The target is a bacterial plasmid stabilization system protein: MRIEIKASFVKDLKTVPKDFREKITTVICTMEQASNLSNLTGIKKLKGYQNFYRIQVGAYRLGFVLEENTIVLVRFLHRKEIYRFFP

The starting binder is an antibody Fv: VH: EVQLVESGGGLVKPGGSLRLSCAASGFTFSSYYMHWVRQTPEKRLEWVATIRHDGSSTYFPDSVKGRFTISRDNAKNSLYLQMNSLRAEDTAVYYCARGEMLFGIPSLRVMDVWGQGTTVTVSS VL: DIVMTQTPLSLSVTPGQPASISCKSSQRDEYPNVWVEVNWYLQKPGQSPQLLIYYADDRFSGVPDRFSGSGSGTDFTLKISRVEAEDVGVYYCMQGSDYPFTFGGGTKVEIK

The two are predicted to dock like this:
Amino acid sequence: MRIEIKASFVKDLKTVPKDFREKITTVICTMEQASNLSNLTGIKKLKGYQNFYRIQVGAYRLGFVLEENTIVLVRFLHRKEIYRFFP
Amino acid sequence: EVQLVESGGGLVKPGGSLRLSCAASGFTFSSYYMHWVRQTPEKRLEWVATIRHDGSSTYFPDSVKGRFTISRDNAKNSLYLQMNSLRAEDTAVYYCARGEMLFGIPSLRVMDVWGQGTTVTVSS
Amino acid sequence: DIVMTQTPLSLSVTPGQPASISCKSSQRDEYPNVWVEVNWYLQKPGQSPQLLIYYADDRFSGVPDRFSGSGSGTDFTLKISRVEAEDVGVYYCMQGSDYPFTFGGGTKVEIK
Repeated sequence: MRIEIKASFVKDLKTVPKDFREKITTVICTMEQASNLSNLTGIKKLKGYQNFYRIQVGAYRLGFVLEENTIVLVRFLHRKEIYRFFP
Repeated sequence: EVQLVESGGGLVKPGGSLRLSCAASGFTFSSYYMHWVRQTPEKRLEWVATIRHDGSSTYFPDSVKGRFTISRDNAKNSLYLQMNSLRAEDTAVYYCARGEMLFGIPSLRVMDVWGQGTTVTVSS
Repeated sequence: DIVMTQTPLSLSVTPGQPASISCKSSQRDEYPNVWVEVNWYLQKPGQSPQLLIYYADDRFSGVPDRFSGSGSGTDFTLKISRVEAEDVGVYYCMQGSDYPFTFGGGTKVEIK
């Protein structure tokens, strides 16, 4: 699947510990190679939104949108913060 | 040193065709999104085309869609713009530009290195 | 298409004085709590554009700290705290939020 990133995702990474930046890079690589998201651990579709998802990465959550065959990475925040800002 | 060098510009009549080339050096070309951006005689900047690092996807504004084709040869570190059915409003300096790599992820939204440009004039 | 409106069209600045350039987008990003992705470029006389600021407020590598970007929603600003002779040229904002990617009309900065 194609990967696109929003500026908000890049800015979120600036406050993320190095080991989680490495973990998110691995998750993104897996997403790029996947034909669909069904086999990814910790994925959840957000209620009330059509194409909004999050994926669990330890204490962090990757918020993204799926548009056709493109994953748009929007936020990467601690589980205590993600739902204040995503969607 | 990262360099992008455009070539292939020239004078062409309306309805004609022209192929631009961009030679890349000083970086791993196959890892980056590449763009064409043009500057009109009025000095306006207009995005023209984007190609994914592996060539699997291409993007165009409606103004050139169906007339222009973007391609790349990663073995030769080369980017191309095939321009067909040229119009007077396509007259511009054409730049190739490199998309920035952010956290190991290719980005198509930030253009960090630009070439010197090649001039295309479409006139009778 | 997202229209990027720059003001002023030109500035004449005494060396050492501040300069401020506005860029307004015709619409917000479609995703809540996401900034419009605004980049700033400088084209010096006789040169190609060069990246100054990306994602509204991130300074590109090697850009002097007298350059700063700010803004949110639809309103974005580039500031030069003290204009120097090498800062002369045309400044462009660009949005990368949605296709087609679009540029502002440019702001010419001159020394008086």

Residues are numbered sequentially along each chain, not by an antibody convention. Every interface here is a predicted structure, and every change in binding is computed from it rather than measured.

The site spans strands, helices and loops. The heavy-chain CDR-H3 loop lies against a nonpolar patch formed by target I5, V10, L13 and I28, and also reaches target E4, while CDR-H2 sits by target R2 and E32. The light-chain CDR-L1 loop surrounds target K6 and extends to V65, E67, R75, F85 and P87. CDR-L2 faces the target helix carrying A7, V10, K11 and K14. The starting design is the first baseline, and each round is compared with the best design so far.

## Round 1

Heavy-chain R52->Y and light-chain V36->P make the modelled interaction stronger, and both enter the baseline. The tyrosine rests against target R2 as the arginine did, but gives up a salt bridge to target E32. Removing a positive charge beside R2 may repay that loss. The proline only grazes target A7, so any contribution from it may come through loop shape.

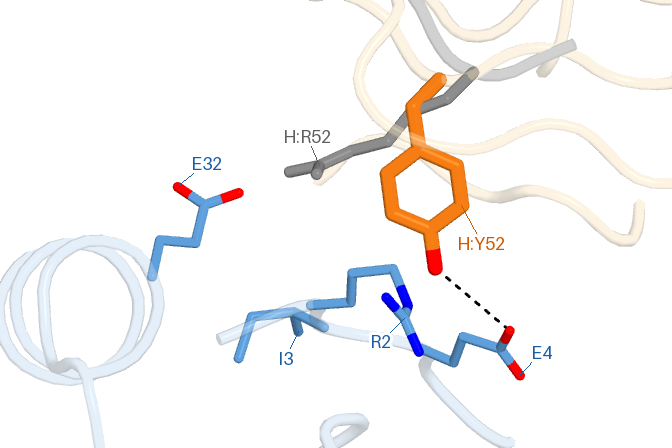
Heavy-chain R52->Y near target R2, E4 and E32, with the old side chain gray, the new one orange and target residues blue. These views use one predicted model apiece and draw its polar contacts as dashes; the description keeps to bonds found in a majority of the models.

## Round 2

With heavy-chain R109->M and light-chain W35->D, the modelled interaction gets weaker, so the baseline stands. Methionine loses the arginine's salt bridge to target E4 and its hydrogen bond to the target I5 backbone. Aspartate still meets target S8 and K11 but no longer covers A7, as the broad tryptophan ring did. Either loss could be responsible.

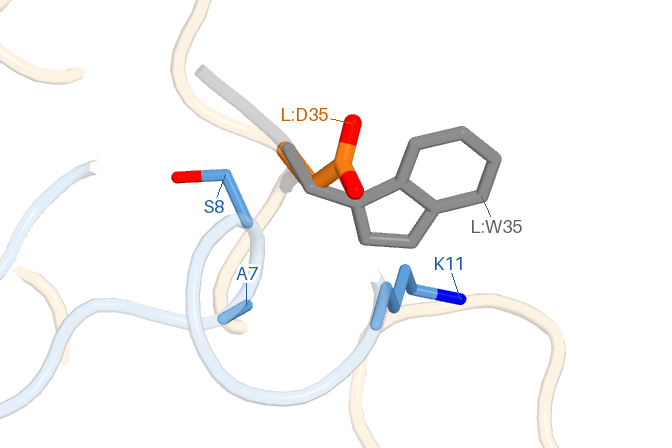
Light-chain W35->D beside target A7, S8 and K11.

## Round 3

Heavy-chain I105->V and R109->N leave the modelled interaction about the same, and neither is kept. The shorter valine holds target I5 and I28 but loses F9, and asparagine makes no lasting contact. The arginine's salt bridge to target E4 thus seems dispensable, which points toward the tryptophan substitution as the cost in round 2.

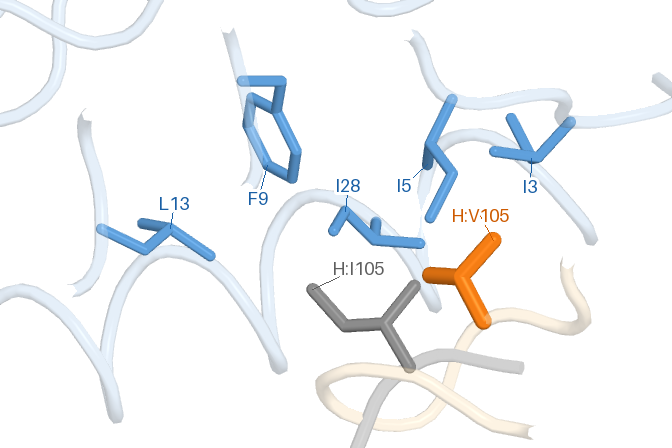
Heavy-chain I105->V among target I5, F9, L13 and I28.

## Round 4

Pairing heavy-chain I105->L with light-chain E30->R strengthens the modelled interaction, and both are carried forward. The old glutamate sat close to target E67, like charge against like, whereas arginine forms a salt bridge there. Leucine keeps target I5 and I28 while losing F9. The charge reversal is the more obvious explanation, though it is not tested alone.

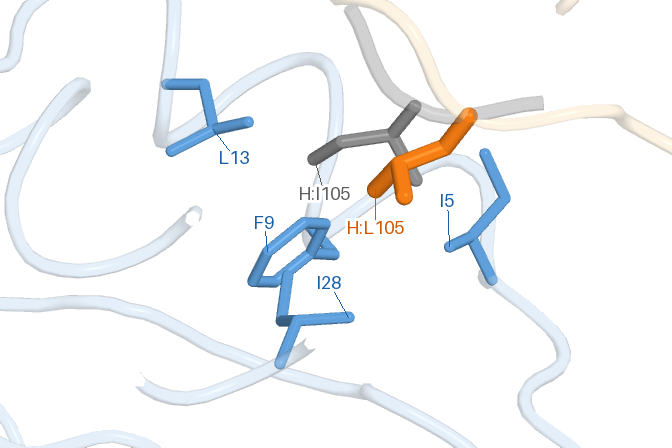
Heavy-chain I105->L with target I5, F9, L13 and I28.

## Round 5

After heavy-chain Y59->T and light-chain N33->I, the modelled interaction is much weaker, and the pair is dropped. The asparagine lay against target F85 and P87, hydrogen bonding to the P87 backbone and, through its own backbone, to target R75. Isoleucine, branched and nonpolar, keeps neither bond. Heavy-chain Y59 only brushed target E4, so the asparagine is probably the larger loss.

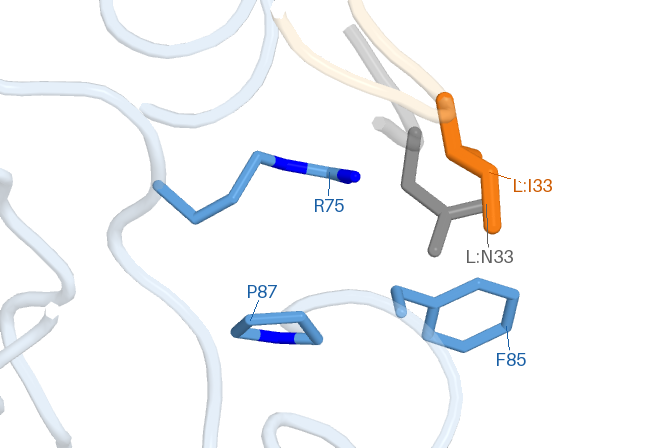
Light-chain N33->I near target R75, F85 and P87.

## Round 6

Heavy-chain S107->I and light-chain Y55->F give a stronger modelled interaction and a new baseline. Serine hardly reached target I5, while isoleucine packs against it, plausibly burying more of the nonpolar patch. Phenylalanine keeps the tyrosine's contacts with target A7 and V10, suggesting that the hydroxyl is unnecessary.

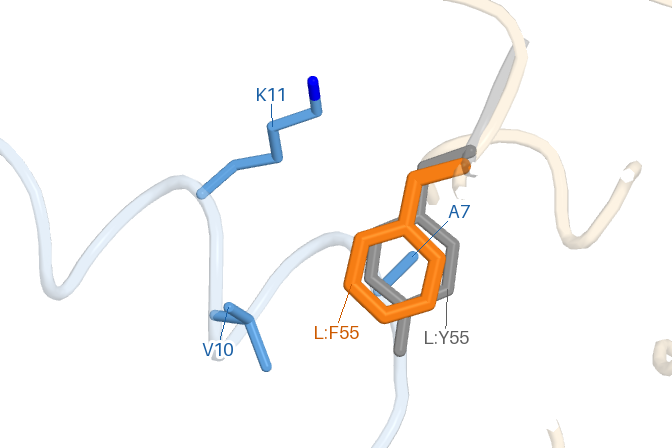
Light-chain Y55->F beside target A7, V10 and K11.

## Round 7

Light-chain R30->Y and E37->I weaken the modelled interaction sharply, and neither is retained. Tyrosine forfeits the salt bridge to target E67. The glutamate paired with target K6 and accepted a hydrogen bond from the target A7 backbone, and isoleucine can do neither. Leaving these polar groups without their partners is the likely cost.

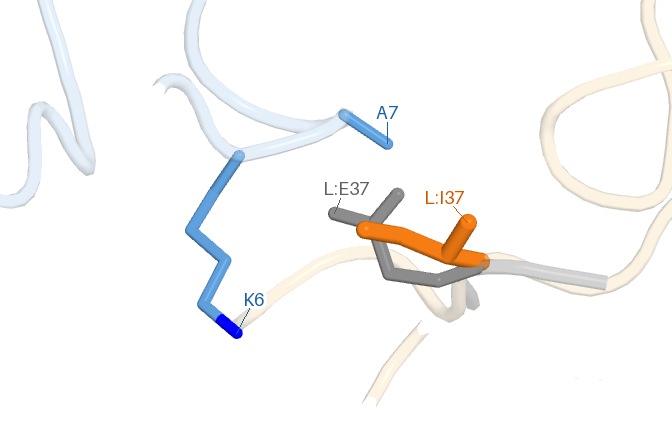
Light-chain E37->I next to target K6 and A7.

## Round 8

With heavy-chain F103->Y and I107->L, the modelled interaction is essentially unchanged, and the baseline stays. Tyrosine covers target V10, L13, K14 and R21 just as phenylalanine does. Leucine keeps target I5 and adds V10 without evident benefit. Both positions appear to accept a close chemical relative.

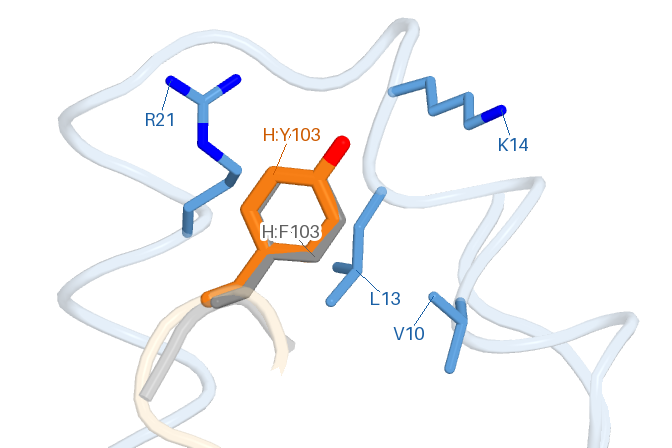
Heavy-chain F103->Y among target V10, L13, K14 and R21.

## Round 9

Heavy-chain L108->K and light-chain N33->D produce a weaker modelled interaction and are set aside. Lysine gains a salt bridge to target E4, but aspartate loses the hydrogen bonds to target R75 and P87. Although similar to asparagine in size, its side chain cannot donate a hydrogen bond, which may outweigh the new charge pair.

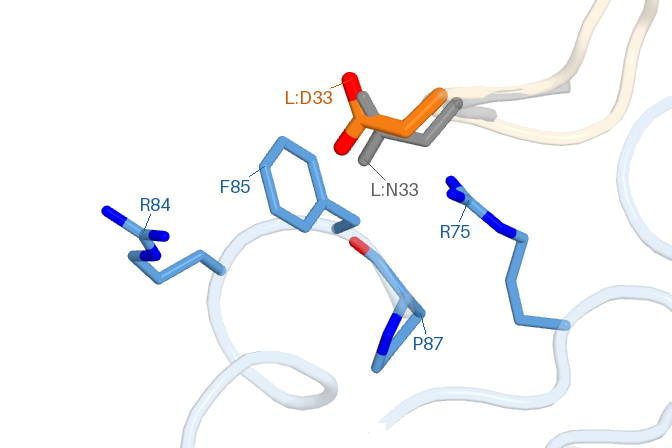
Light-chain N33->D with target R75, R84, F85 and P87.

## Round 10

Light-chain D29->F and Y31->L make the modelled interaction far weaker, leaving the baseline in place. Phenylalanine loses the aspartate's salt bridge to target K6. The tyrosine lay across target V65, V72 and V74 and hydrogen bonded to E67, whereas leucine settles against K6. Light-chain P32 and N33 also lose contacts, suggesting that the disturbance spreads along the loop.

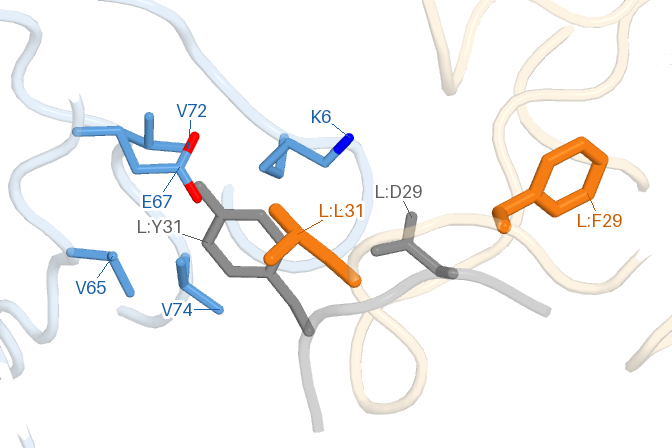
Light-chain Y31->L and D29->F near target K6, V65, E67, V72 and V74.

## Round 11

Combining light-chain E37->L and F55->Y greatly weakens the modelled interaction, and both are discarded. The complex cannot be placed reliably, so there are no new contacts to interpret. Earlier baselines accommodated light-chain Y55, so suspicion falls on removing the glutamate that engages target K6 and A7, as in round 7.

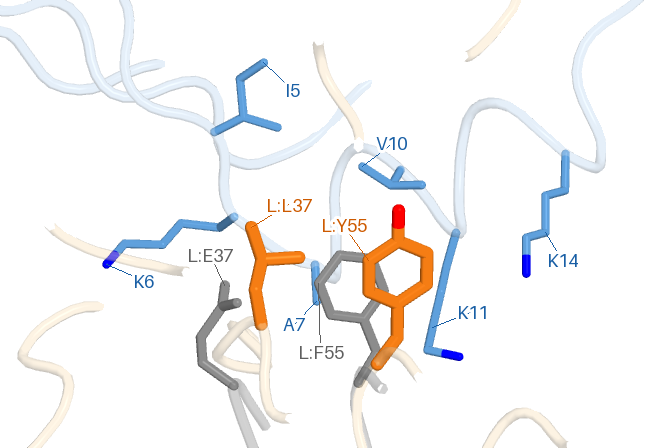
Light-chain E37->L and F55->Y with target K6, A7, V10 and K11.

## Round 12

Under light-chain Y31->N and N33->G, the modelled interaction gets weaker, and the baseline holds. The new asparagine no longer covers the target valines, and glycine makes only glancing contacts around target R75 and F85. Light-chain R30 also loses its salt bridge to target E67. The smaller residues probably leave this loop less snugly seated.

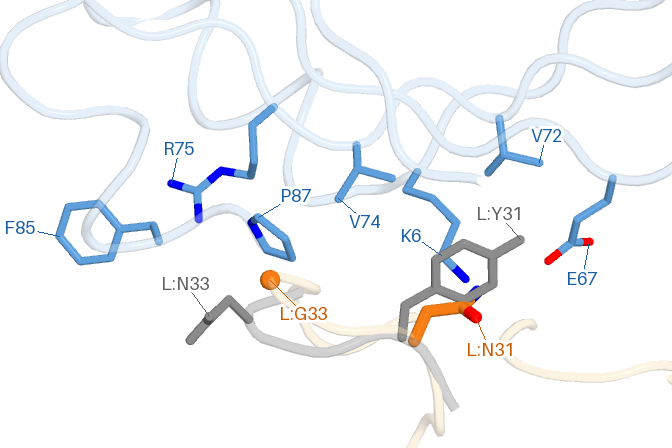
Light-chain N33->G and Y31->N near target E67, V74, R75, F85 and P87.

## Round 13

Heavy-chain L105->M and light-chain Y31->M leave the modelled interaction roughly level and are not adopted. The heavy-chain methionine keeps target I5 and trades I28 for F9. The light-chain methionine still covers target V65 and V74, although the tyrosine's hydrogen bond and the light-chain R30 salt bridge to target E67 both disappear. Covering the valines may therefore matter more than bonding to E67.

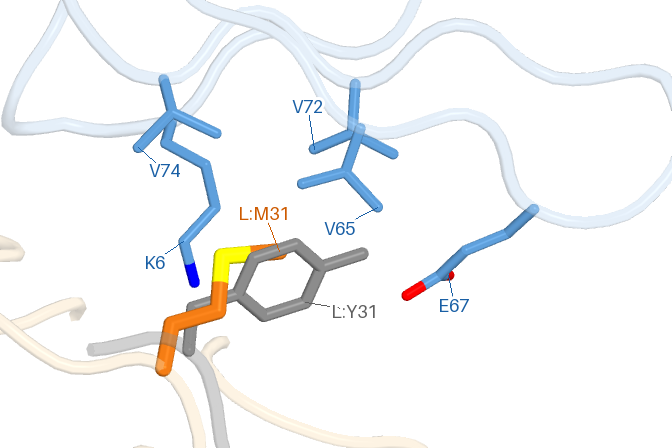
Light-chain Y31->M beside target V65, E67, V72 and V74.

## Round 14

With heavy-chain L108->V and light-chain D29->T, the modelled interaction becomes much weaker, so neither stays. Valine falls short of target E4, which leucine reached, and neutral threonine loses the salt bridge to target K6. The parallel with round 10 implicates the aspartate, though the lost packing may contribute.

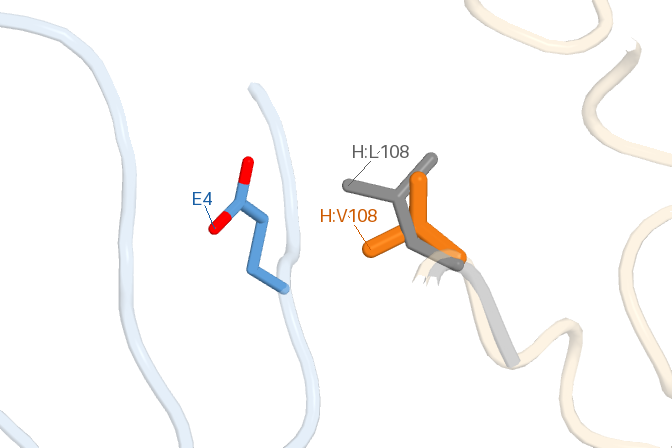
Heavy-chain L108->V next to target E4.

## Round 15

Heavy-chain S57->F and light-chain F55->V yield a far weaker modelled interaction, and the baseline is retained. The new heavy-chain ring gains packing against target R2. Valine meets target A7 and K11 but loses V10, while heavy-chain F103 also slips off V10 and heavy-chain L108 off target E4. Uncovering V10 is a plausible cause, but the added bulk in CDR-H2 could also shift the fit.

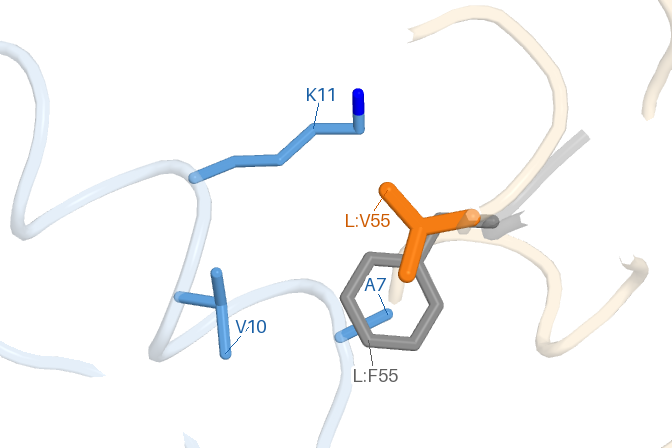
Light-chain F55->V beside target A7, V10 and K11.

## The resulting design

The best design is the baseline set in round 6: VH: EVQLVESGGGLVKPGGSLRLSCAASGFTFSSYYMHWVRQTPEKRLEWVATIYHDGSSTYFPDSVKGRFTISRDNAKNSLYLQMNSLRAEDTAVYYCARGEMLFGLPILRVMDVWGQGTTVTVSS VL: DIVMTQTPLSLSVTPGQPASISCKSSQRDRYPNVWPEVNWYLQKPGQSPQLLIYFADDRFSGVPDRFSGSGSGTDFTLKISRVEAEDVGVYYCMQGSDYPFTFGGGTKVEIK

It carries heavy-chain R52->Y, I105->L and S107->I with light-chain E30->R, V36->P and Y55->F. Its modelled interaction is much stronger than that of the start, and its interface is predicted with confidence.

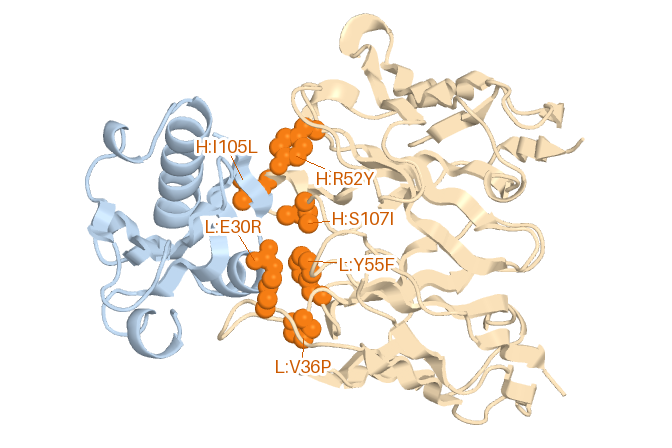
The whole final complex, with the target pale blue, the binder pale orange and side chains that differ from the start as orange spheres.

## What the target wants

Because the substitutions come in pairs, each preference is an inference. The predictions favor acidic light-chain D29 and E37 around target K6, and light-chain N33 for its hydrogen bonds near the target's C-terminus. Light-chain position 31 suits a side chain that covers the target valines, such as tyrosine or methionine, and position 30 appears better without a negative charge beside target E67. Along the target helix, they favor the rings of light-chain W35 and F55. Light-chain D57 and D58 pair with that helix's lysines but are untested.

On the heavy-chain side, the predictions favor Y52 beside target R2, an aromatic ring at 103, and nonpolar side chains at 105 and 107 against target I5, with some freedom in their shape. Heavy-chain L108 is best left in place, while heavy-chain R109 appears replaceable. The main things to avoid are removing the acids around target K6, replacing light-chain N33, and shrinking the rings on the helix, since a contact gained elsewhere need not repay such losses.